A tryptophan on one of the target's strands is the landmark of this site, with a cluster of aromatic and sulfur-containing side chains beside it and acidic loops nearby. The target was a DUF3224 domain-containing protein from Spirosoma, possibly just one domain of it, and the binder was a nanobody. All the structures and effects on binding described here were predicted by computer, and none was measured at the bench.

The target sequence: MKATAQRIYKSWKEDAYDELDGAPKLTQSRVRNTFVGDIEGESWEEYLMMYRSDDSCSFIGLERIIGKLGERSGSFVVQGIGTYENGMAHASLTIIPGSGTGDLIGIRGQGEYVAPKGQYSTVTLDYEFN

The starting nanobody: QVQLVETGGGSVQAGDSLTLSCAASERISSMLSMGWYRQVPGKEREPVAALWKFLGYRNYADSVEGRFTISRDNAKNTMYLRMSSLKPEDTAVYYCAAKLLSRRRSNDPYWGQGTQVTVSS

Here is the predicted structure of the unmutated complex.
Amino acid sequence: MKATAQRIYKSWKEDAYDELDGAPKLTQSRVRNTFVGDIEGESWEEYLMMYRSDDSCSFIGLERIIGKLGERSGSFVVQGIGTYENGMAHASLTIIPGSGTGDLIGIRGQGEYVAPKGQYSTVTLDYEFN
Amino acid sequence: QVQLVETGGGSVQAGDSLTLSCAASERISSMLSMGWYRQVPGKEREPVAALWKFLGYRNYADSVEGRFTISRDNAKNTMYLRMSSLKPEDTAVYYCAAKLLSRRRSNDPYWGQGTQVTVSS
Repeated sequence: MKATAQRIYKSWKEDAYDELDGAPKLTQSRVRNTFVGDIEGESWEEYLMMYRSDDSCSFIGLERIIGKLGERSGSFVVQGIGTYENGMAHASLTIIPGSGTGDLIGIRGQGEYVAPKGQYSTVTLDYEFN
Repeated sequence: QVQLVETGGGSVQAGDSLTLSCAASERISSMLSMGWYRQVPGKEREPVAALWKFLGYRNYADSVEGRFTISRDNAKNTMYLRMSSLKPEDTAVYYCAAKLLSRRRSNDPYWGQGTQVTVSS
């Protein structure tokens, strides 16, 4: 099954947490979103970020999505791993096995997101159920 | 040790527009975030708008969304708040704030001195 949705950023908090001078800096971001499309609902994400420069970052994190995926209601967790370069972010996504609730119990799959500068990213998932 | 200097405050009538500027002593392109806060006497300082380094994301307080726009000009090392459709409720001291990428959380945010905005009915 395939899903495509826009993820609309609604709040953003990000703080540096490491103290090592001269090293690439580490931050933690906490972002709340809404989804429109084949995913309808809300999410929050927690990501760890490493900035190589003003325009370059690597990141990894988790996002819990609550709402509807197609006709099914519930929640699930997505792991993301990606990079941000020159105002464009790309991430590989994995639906974490065992994270599904409600009508989404047994969900698994993978996907990606692409995020140009702005207020939205495009999320695509390829998913199935046990 | 970041210095932030706000300019552009003043007195205007309801419905008018006003643009605030915040000049920074360090490169604004390297900051984790920059933003605007406001304070009415006797109340807590409240967030108005923020611009984040990642993807250039902008967020706004509900009370100003659709009327205010935050932006930056990296070449001039300046952040802006364009305020339109001003209301008497927007009357406050406006502060520029910045979070540095290279600073621990205990040093955040750095603040400007504030600029008064007064909106008469």

Residues are numbered sequentially along each chain, without an antibody numbering scheme. In the starting model, the nanobody's CDR2 loop lay around that tryptophan, the target's Trp12. CDR1 reached the target's Asp54, and CDR3 met its Asp15, Glu19 and Lys25. A script chose the edits, all in the nanobody, and each design was built on and compared with the running best, initially this starting sequence.

The first design changed leucine 55 to proline, glycine 56 to aspartate and serine 106 to asparagine, for a large predicted loss. No reliable binding position emerged. In CDR2, Leu55 had rested against the target's Tyr9, Tyr84 and Ala115 and made a backbone hydrogen bond with its Gly118. Neighbouring Gly56 had only grazed the target's Gln119, and Ser106 in CDR3 had no lasting contact. Proline restricts the backbone and lacks an amide hydrogen, which made it a plausible culprit, but the three edits could not be separated here.

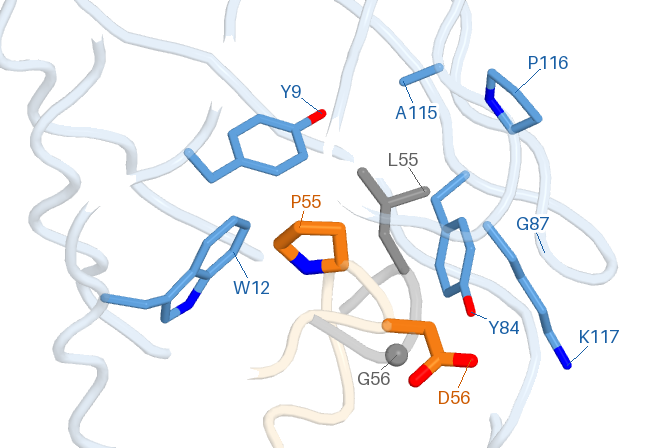
Leucine 55 to proline and glycine 56 to aspartate, laid onto the earlier pose near the target's Tyr9, Tyr84 and Ala115, with old side chains gray, new ones orange and target residues blue. These views use one predicted model apiece and draw its polar contacts as dashes; the description keeps to bonds found in a majority of the models.

Changing phenylalanine 54 to glutamine brought a large predicted loss. This CDR2 ring had nestled among the target's Trp12, Met49, Cys57, Phe59 and Tyr84, and without it the model could not place the nanobody with confidence. A polar amide was probably a poor substitute in such greasy surroundings.

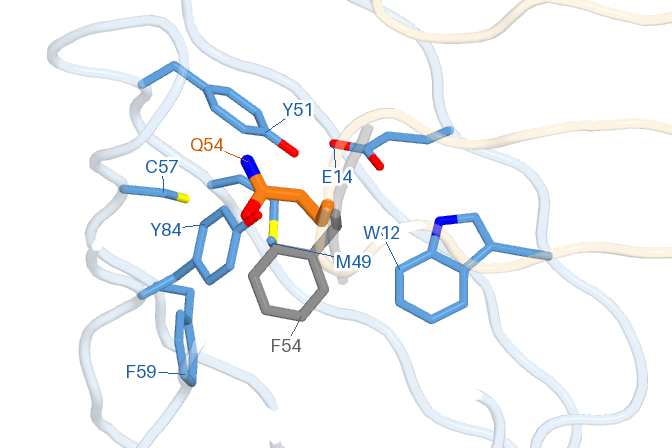
Phenylalanine 54 to glutamine, laid onto the earlier pose among the target's Trp12, Met49, Cys57, Phe59 and Tyr84.

With phenylalanine 54 to aspartate, the predicted loss was also large, and the complex was again unresolved. Aspartate is short and charged, so it would leave much of the ring's space empty and give up water with little in return. Both results suggested that this hollow in the target needed a hydrophobic occupant.

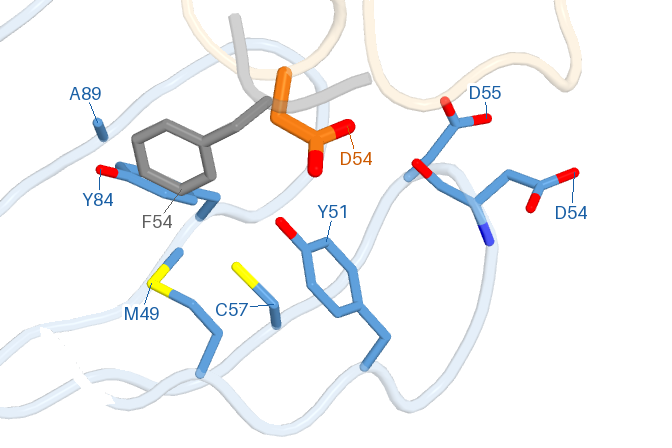
Phenylalanine 54 to aspartate, with the target's Met49, Tyr51, Cys57 and Tyr84.

In CDR3, leucine 101 to lysine gave a large predicted loss. The leucine had leaned on the target's Lys25 and Tyr51, whereas the variant found no dependable placement. The edit may have both spoiled a nonpolar contact and brought two positive charges together.

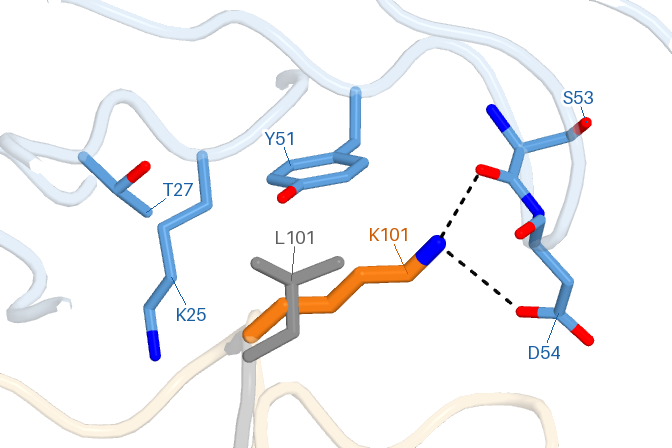
Leucine 101 to lysine, near the target's Lys25, Thr27 and Tyr51.

Glycine 56 to aspartate, this time alone, produced a predicted gain. Where the glycine had brushed the target's Gln119, the aspartate settled against its Lys117, a reasonable neighbour for an acid, although no salt bridge was seen. The nanobody's Leu55 now touched Lys117 too, and its Arg103 and Asn107 formed hydrogen bonds to the backbone of the target's Tyr17 and Ala16, respectively.

This design became the running best, and Asp56 was carried forward. It also pointed to one or both of the other edits as the trouble in the first design.

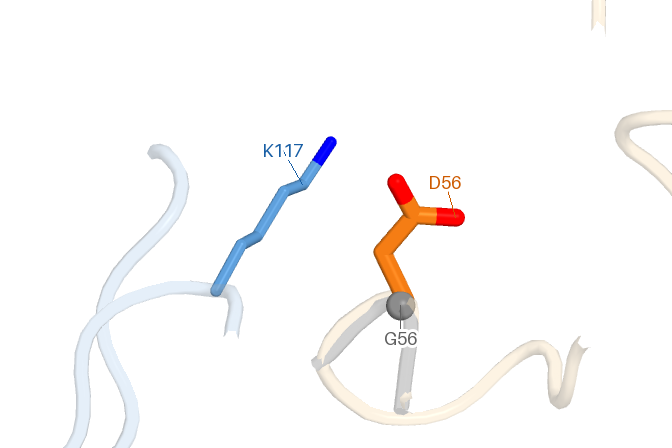
Glycine 56 to aspartate, beside the target's Lys117.

Next came tyrosine 57 to phenylalanine, serine 102 to glycine and arginine 104 to lysine, together a predicted loss. In CDR2, the new ring kept the tyrosine's contacts with the target's Tyr9, Trp12 and Gln119. In CDR3, position 102 traded a faint touch on the target's Ala16 and Glu19 for one on Lys25, and Lys104 made a backbone hydrogen bond to Lys25 where the arginine had held nothing consistently.

The nanobody's Trp52 gained a hydrogen bond to the backbone of the target's Trp12. However, its Lys99 lost one to the target's Glu14, and its Arg103 let go of Ala16 and Tyr17. CDR3 seemed to have shifted, though no single edit could be blamed.

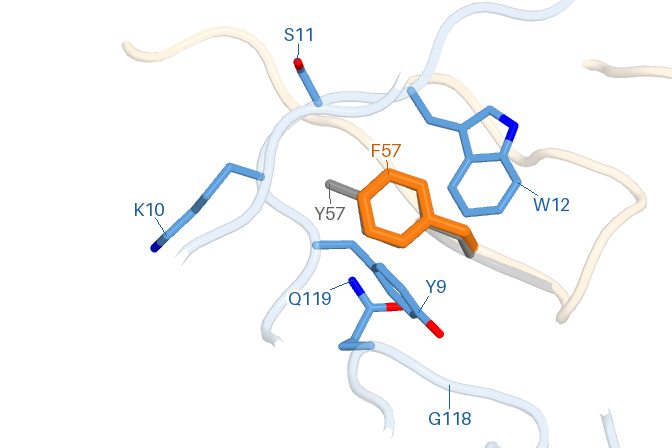
Tyrosine 57 to phenylalanine, with the target's Tyr9, Trp12 and Gln119.

On its own, tyrosine 57 to phenylalanine still meant a predicted loss. The ring stayed against the target's Tyr9 and Trp12 but no longer reached Gln119, and the nanobody's Arg103 slipped off the target's Ala16. Only a hydroxyl had been removed. Tyr57 had hydrogen bonded to the target's backbone in the starting model, so that group may have helped to seat the loop, although the bond was not evident in the running best.

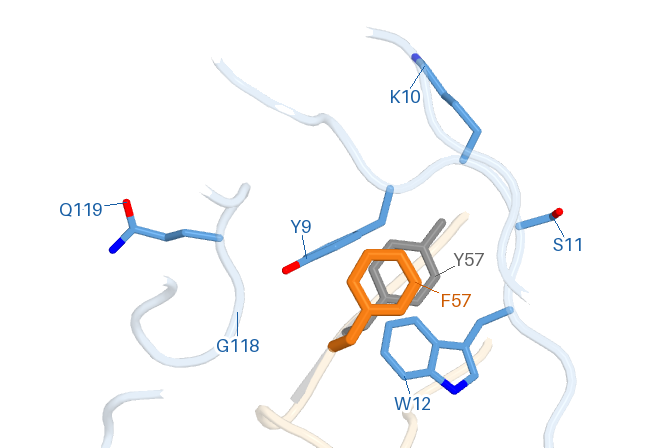
Tyrosine 57 to phenylalanine as a single edit, beside the target's Tyr9, Trp12 and Gln119.

A large predicted loss followed tyrosine 57 to glutamine. The glutamine still touched the target's Tyr9 and Trp12, and exchanged the Gln119 contact for a hydrogen bond to the backbone of Gly118. The nanobody's Leu55 moved from the target's Tyr9 to Ala89, while its Trp52 and Asn59 picked up contacts with the target's Trp12 backbone and Ser11. New contacts evidently did not guarantee a better design, and the missing aromatic face may have mattered more.

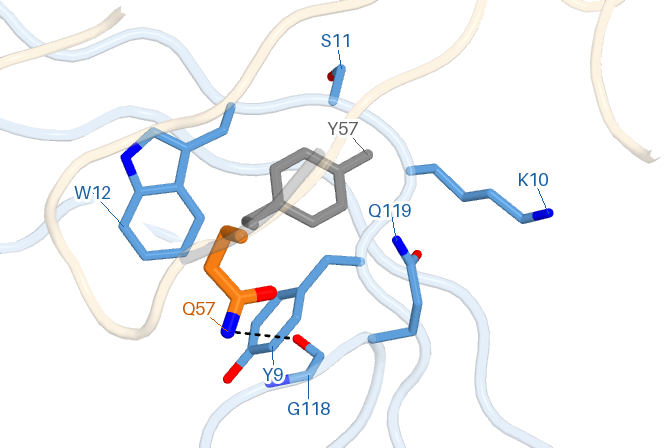
Tyrosine 57 to glutamine, with the target's Tyr9, Trp12, Gly118 and Gln119.

Tyrosine 57 to methionine came out as a predicted loss. Methionine held on to the target's Tyr9 and Trp12 but missed Gln119. Elsewhere, the nanobody's Leu55 gained the target's Ala89, its Leu32 left Thr27, and its Asn107 lost the hydrogen bond to Ala16. Like phenylalanine, methionine cost less than glutamine, suggesting that nonpolar bulk did part of the tyrosine's job.

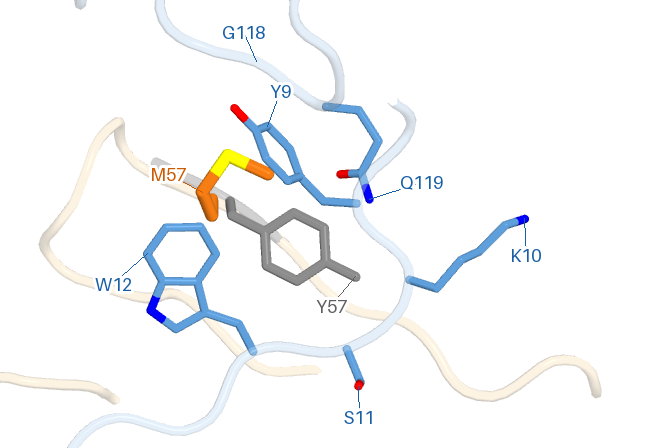
Tyrosine 57 to methionine, against the target's Tyr9 and Trp12, with Gln119 nearby.

One position along in CDR2, arginine 58 to asparagine caused a large predicted loss. The model offered no trustworthy arrangement of the two proteins. Arg58 had made a hydrogen bond to the target's Gln119 through its backbone, which asparagine could in principle also do, so the contacts did not explain this result.

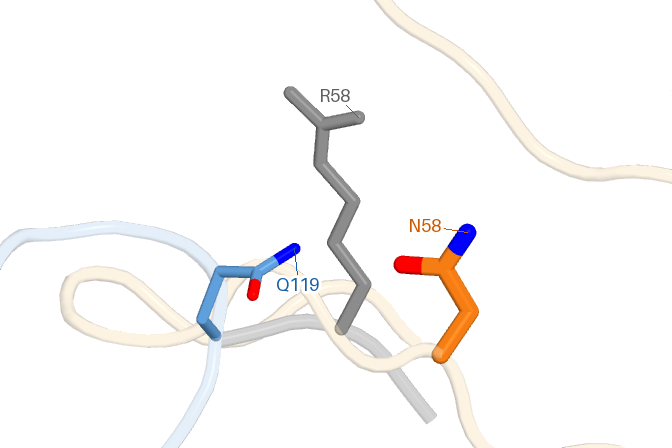
Arginine 58 to asparagine, near the target's Gln119.

Enlarging phenylalanine 54 to tryptophan led to a large predicted loss. The indole kept the target's Trp12, Met49, Cys57 and Phe59, added Ala89 and Tyr9, hydrogen bonding to the latter, and gave up Tyr84. The nanobody's Arg104 gained a backbone hydrogen bond to the target's Glu19, but its Trp52 came away from Lys13 and Glu14, and its Leu55 from Ala115. The bigger ring probably fitted only by displacing its neighbours, so size appeared to matter here as well as hydrophobicity.

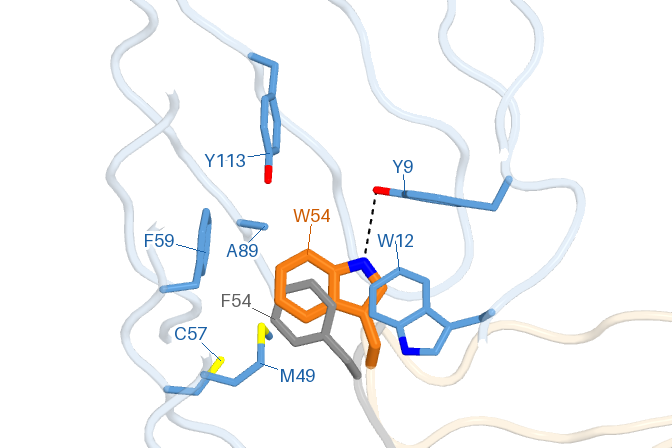
Phenylalanine 54 to tryptophan, among the target's Tyr9, Trp12, Met49, Cys57, Phe59 and Ala89.

Combining tryptophan 52 to glutamine, tyrosine 57 to phenylalanine and serine 102 to proline resulted in a large predicted loss. No convincing complex formed. In CDR2, Trp52 had covered the target's Trp12, Lys13 and Glu14, and Tyr57 had flanked the same tryptophan, while Ser102 in CDR3 had hardly met the target. Phe57 alone had cost less, so stripping away the indole or stiffening CDR3 with proline probably added to the damage.

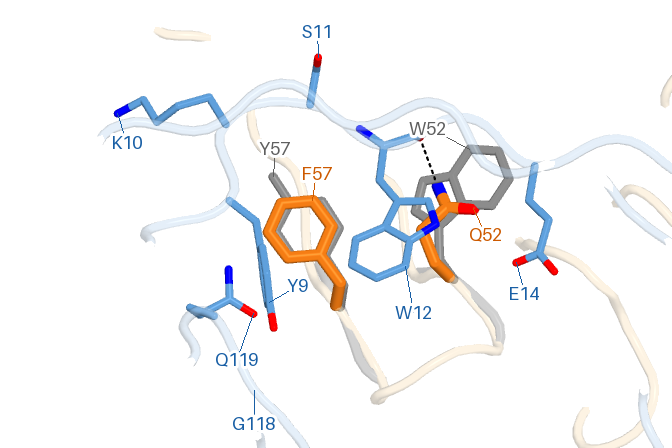
Tyrosine 57 to phenylalanine and tryptophan 52 to glutamine, along the target's Tyr9, Trp12 and Glu14.

Arginine 27 to serine, serine 29 to tyrosine and arginine 103 to phenylalanine together yielded a predicted gain. In CDR1, Ser27 gave up the arginine's salt bridge with the target's Asp54. Tyr29 replaced the serine's hydrogen bond to that aspartate by lying across the target's Asp54 and Asp55 and hydrogen bonding to Asp55, while the nanobody's Ser30 took up a bond to Asp54.

In CDR3, Phe103 lost the arginine's hydrogen bond to the target's Tyr17 backbone, but kept the contacts with Ala16 and Tyr17 and the backbone bond to Glu19, and extended to Asp18. The nanobody's Arg104 added its own backbone bond to Glu19. Broad rings may have suited these surfaces despite the acidic setting, though the credit belonged to the set as a whole. All three edits entered the new running best, alongside Asp56.

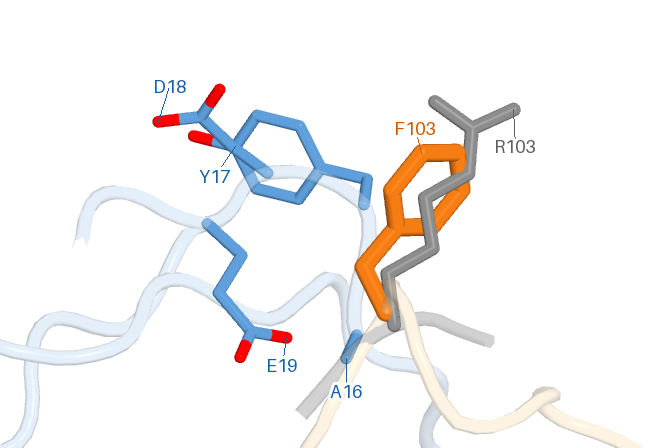
Arginine 103 to phenylalanine, along the target's Ala16, Tyr17, Asp18 and Glu19.

Leucine 32 to methionine, phenylalanine 103 to tyrosine and arginine 104 to isoleucine added up to a large predicted loss. The nanobody's position became uncertain. Leu32 in CDR1 had sat against the target's Glu14 and Asp15, and Phe103 along Ala16 to Asp18. Arg104 by now lay against the target's Glu19 and formed a salt bridge with Asp21. Isoleucine could not supply that charge, which was one possible cause among three untangled by no further comparison.

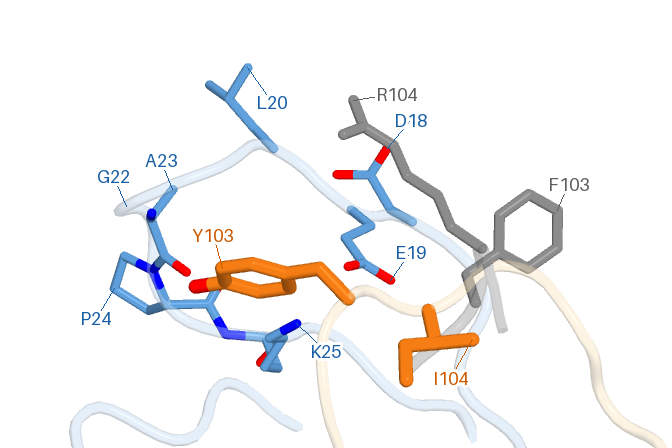
Phenylalanine 103 to tyrosine and arginine 104 to isoleucine, laid onto the earlier pose near the target's Asp18, Glu19 and Lys25.

For leucine 55 to tyrosine, the verdict was a large predicted loss. The leucine had fitted between the target's Tyr9, Tyr84, Ala115 and Lys117, with its backbone bonded to Gly118, and the variant could not be docked credibly. A long, rigid ring was perhaps too much for that space.

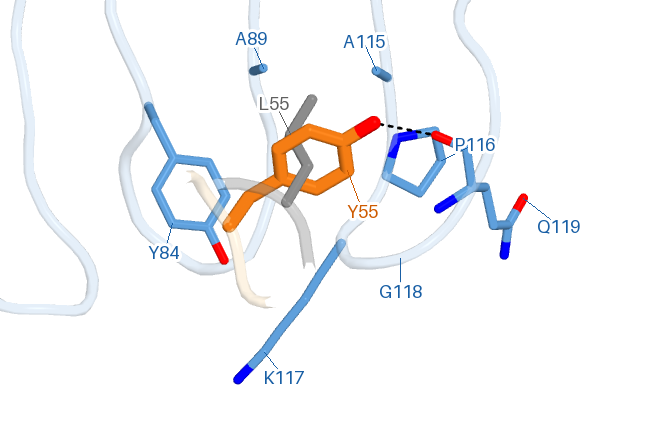
Leucine 55 to tyrosine, with the target's Tyr84, Ala115, Lys117 and Gly118.

Turning leucine 32 to proline incurred a large predicted loss, with no clear binding mode. Proline might have removed the leucine's contact with the target's Glu14 and Asp15, distorted CDR1, or both.

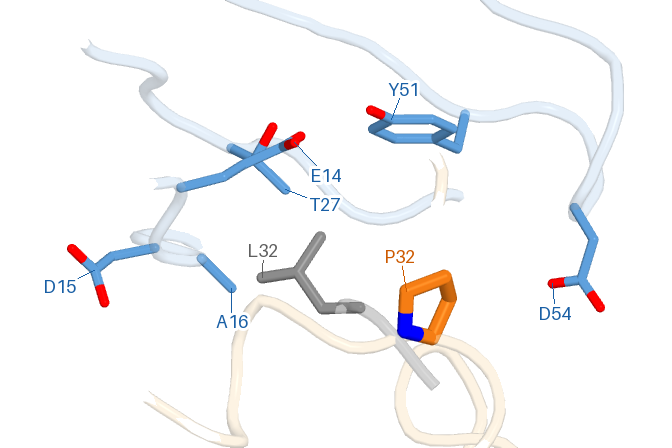
Leucine 32 to proline, near the target's Glu14, Asp15 and Thr27.

Tyrosine 57 to lysine registered a large predicted loss. In the running best, the tyrosine lay against the target's Tyr9, Trp12 and Gln119 and hydrogen bonded to the Tyr9 backbone. With lysine, the model settled on no firm complex. A flexible, charged chain presumably replaced neither the flat ring nor its precisely placed hydroxyl.

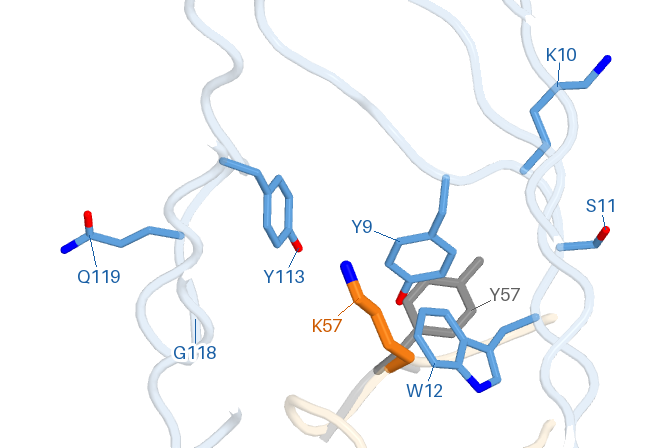
Tyrosine 57 to lysine, with the target's Tyr9, Trp12 and Gln119.

Tyrosine 29 to isoleucine, leucine 32 to glutamine and tyrosine 57 to histidine jointly delivered a large predicted loss. No well-supported placement remained. Isoleucine could not make Tyr29's hydrogen bond to the target's Asp55, glutamine put a polar group where leucine had met Glu14 and Asp15, and histidine offered a smaller ring to Tyr9 and Trp12. Any of these could have contributed.

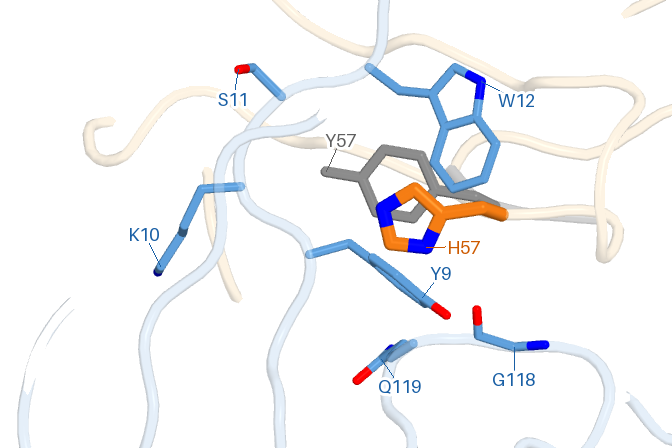
Tyrosine 57 to histidine, beside the target's Tyr9, Trp12 and Gln119.

The overall best design therefore carried four edits: arginine 27 to serine, serine 29 to tyrosine, glycine 56 to aspartate and arginine 103 to phenylalanine. It was a large predicted gain over the start, with an interface modelled at moderate confidence.

Its sequence: QVQLVETGGGSVQAGDSLTLSCAASESIYSMLSMGWYRQVPGKEREPVAALWKFLDYRNYADSVEGRFTISRDNAKNTMYLRMSSLKPEDTAVYYCAAKLLSFRRSNDPYWGQGTQVTVSS

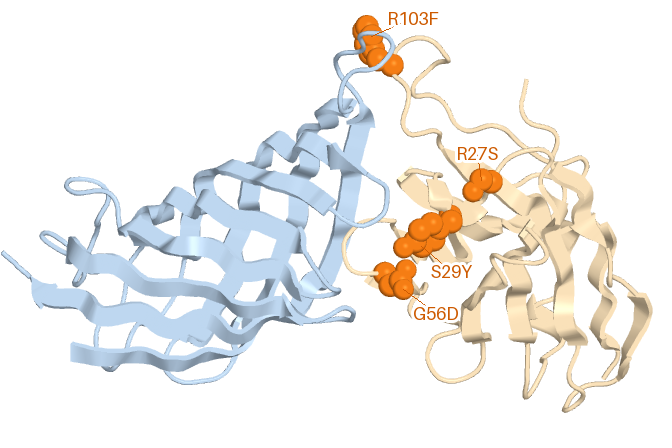
The whole final complex, with the target pale blue, the nanobody pale orange and the side chains that differ from the start as orange spheres.

For this target, the predictions favored a closely fitted CDR2 around the target's Trp12. That meant phenylalanine at nanobody position 54 for the hydrophobic hollow, leucine at 55 beside it, tyrosine at 57 with both ring and hydroxyl, and aspartate at 56 next to the target's Lys117. They also favored keeping the nanobody's Arg58, for unclear reasons, and its Leu32 and Leu101 as nonpolar supports. Trp52 was retained too, though never tested alone.

Toward the target's acidic loops, the predictions favored the nanobody's Tyr29 and Phe103, as a package with Ser27, while its Lys53, Lys99 and Arg104 supplied salt bridges to the target's Asp54, Asp15 and Asp21. They weighed against polar or charged replacements at nanobody positions 54, 57 and 101, oversized rings at 54 and 55, and proline at 32, even in cases where an edit brought new hydrogen bonds.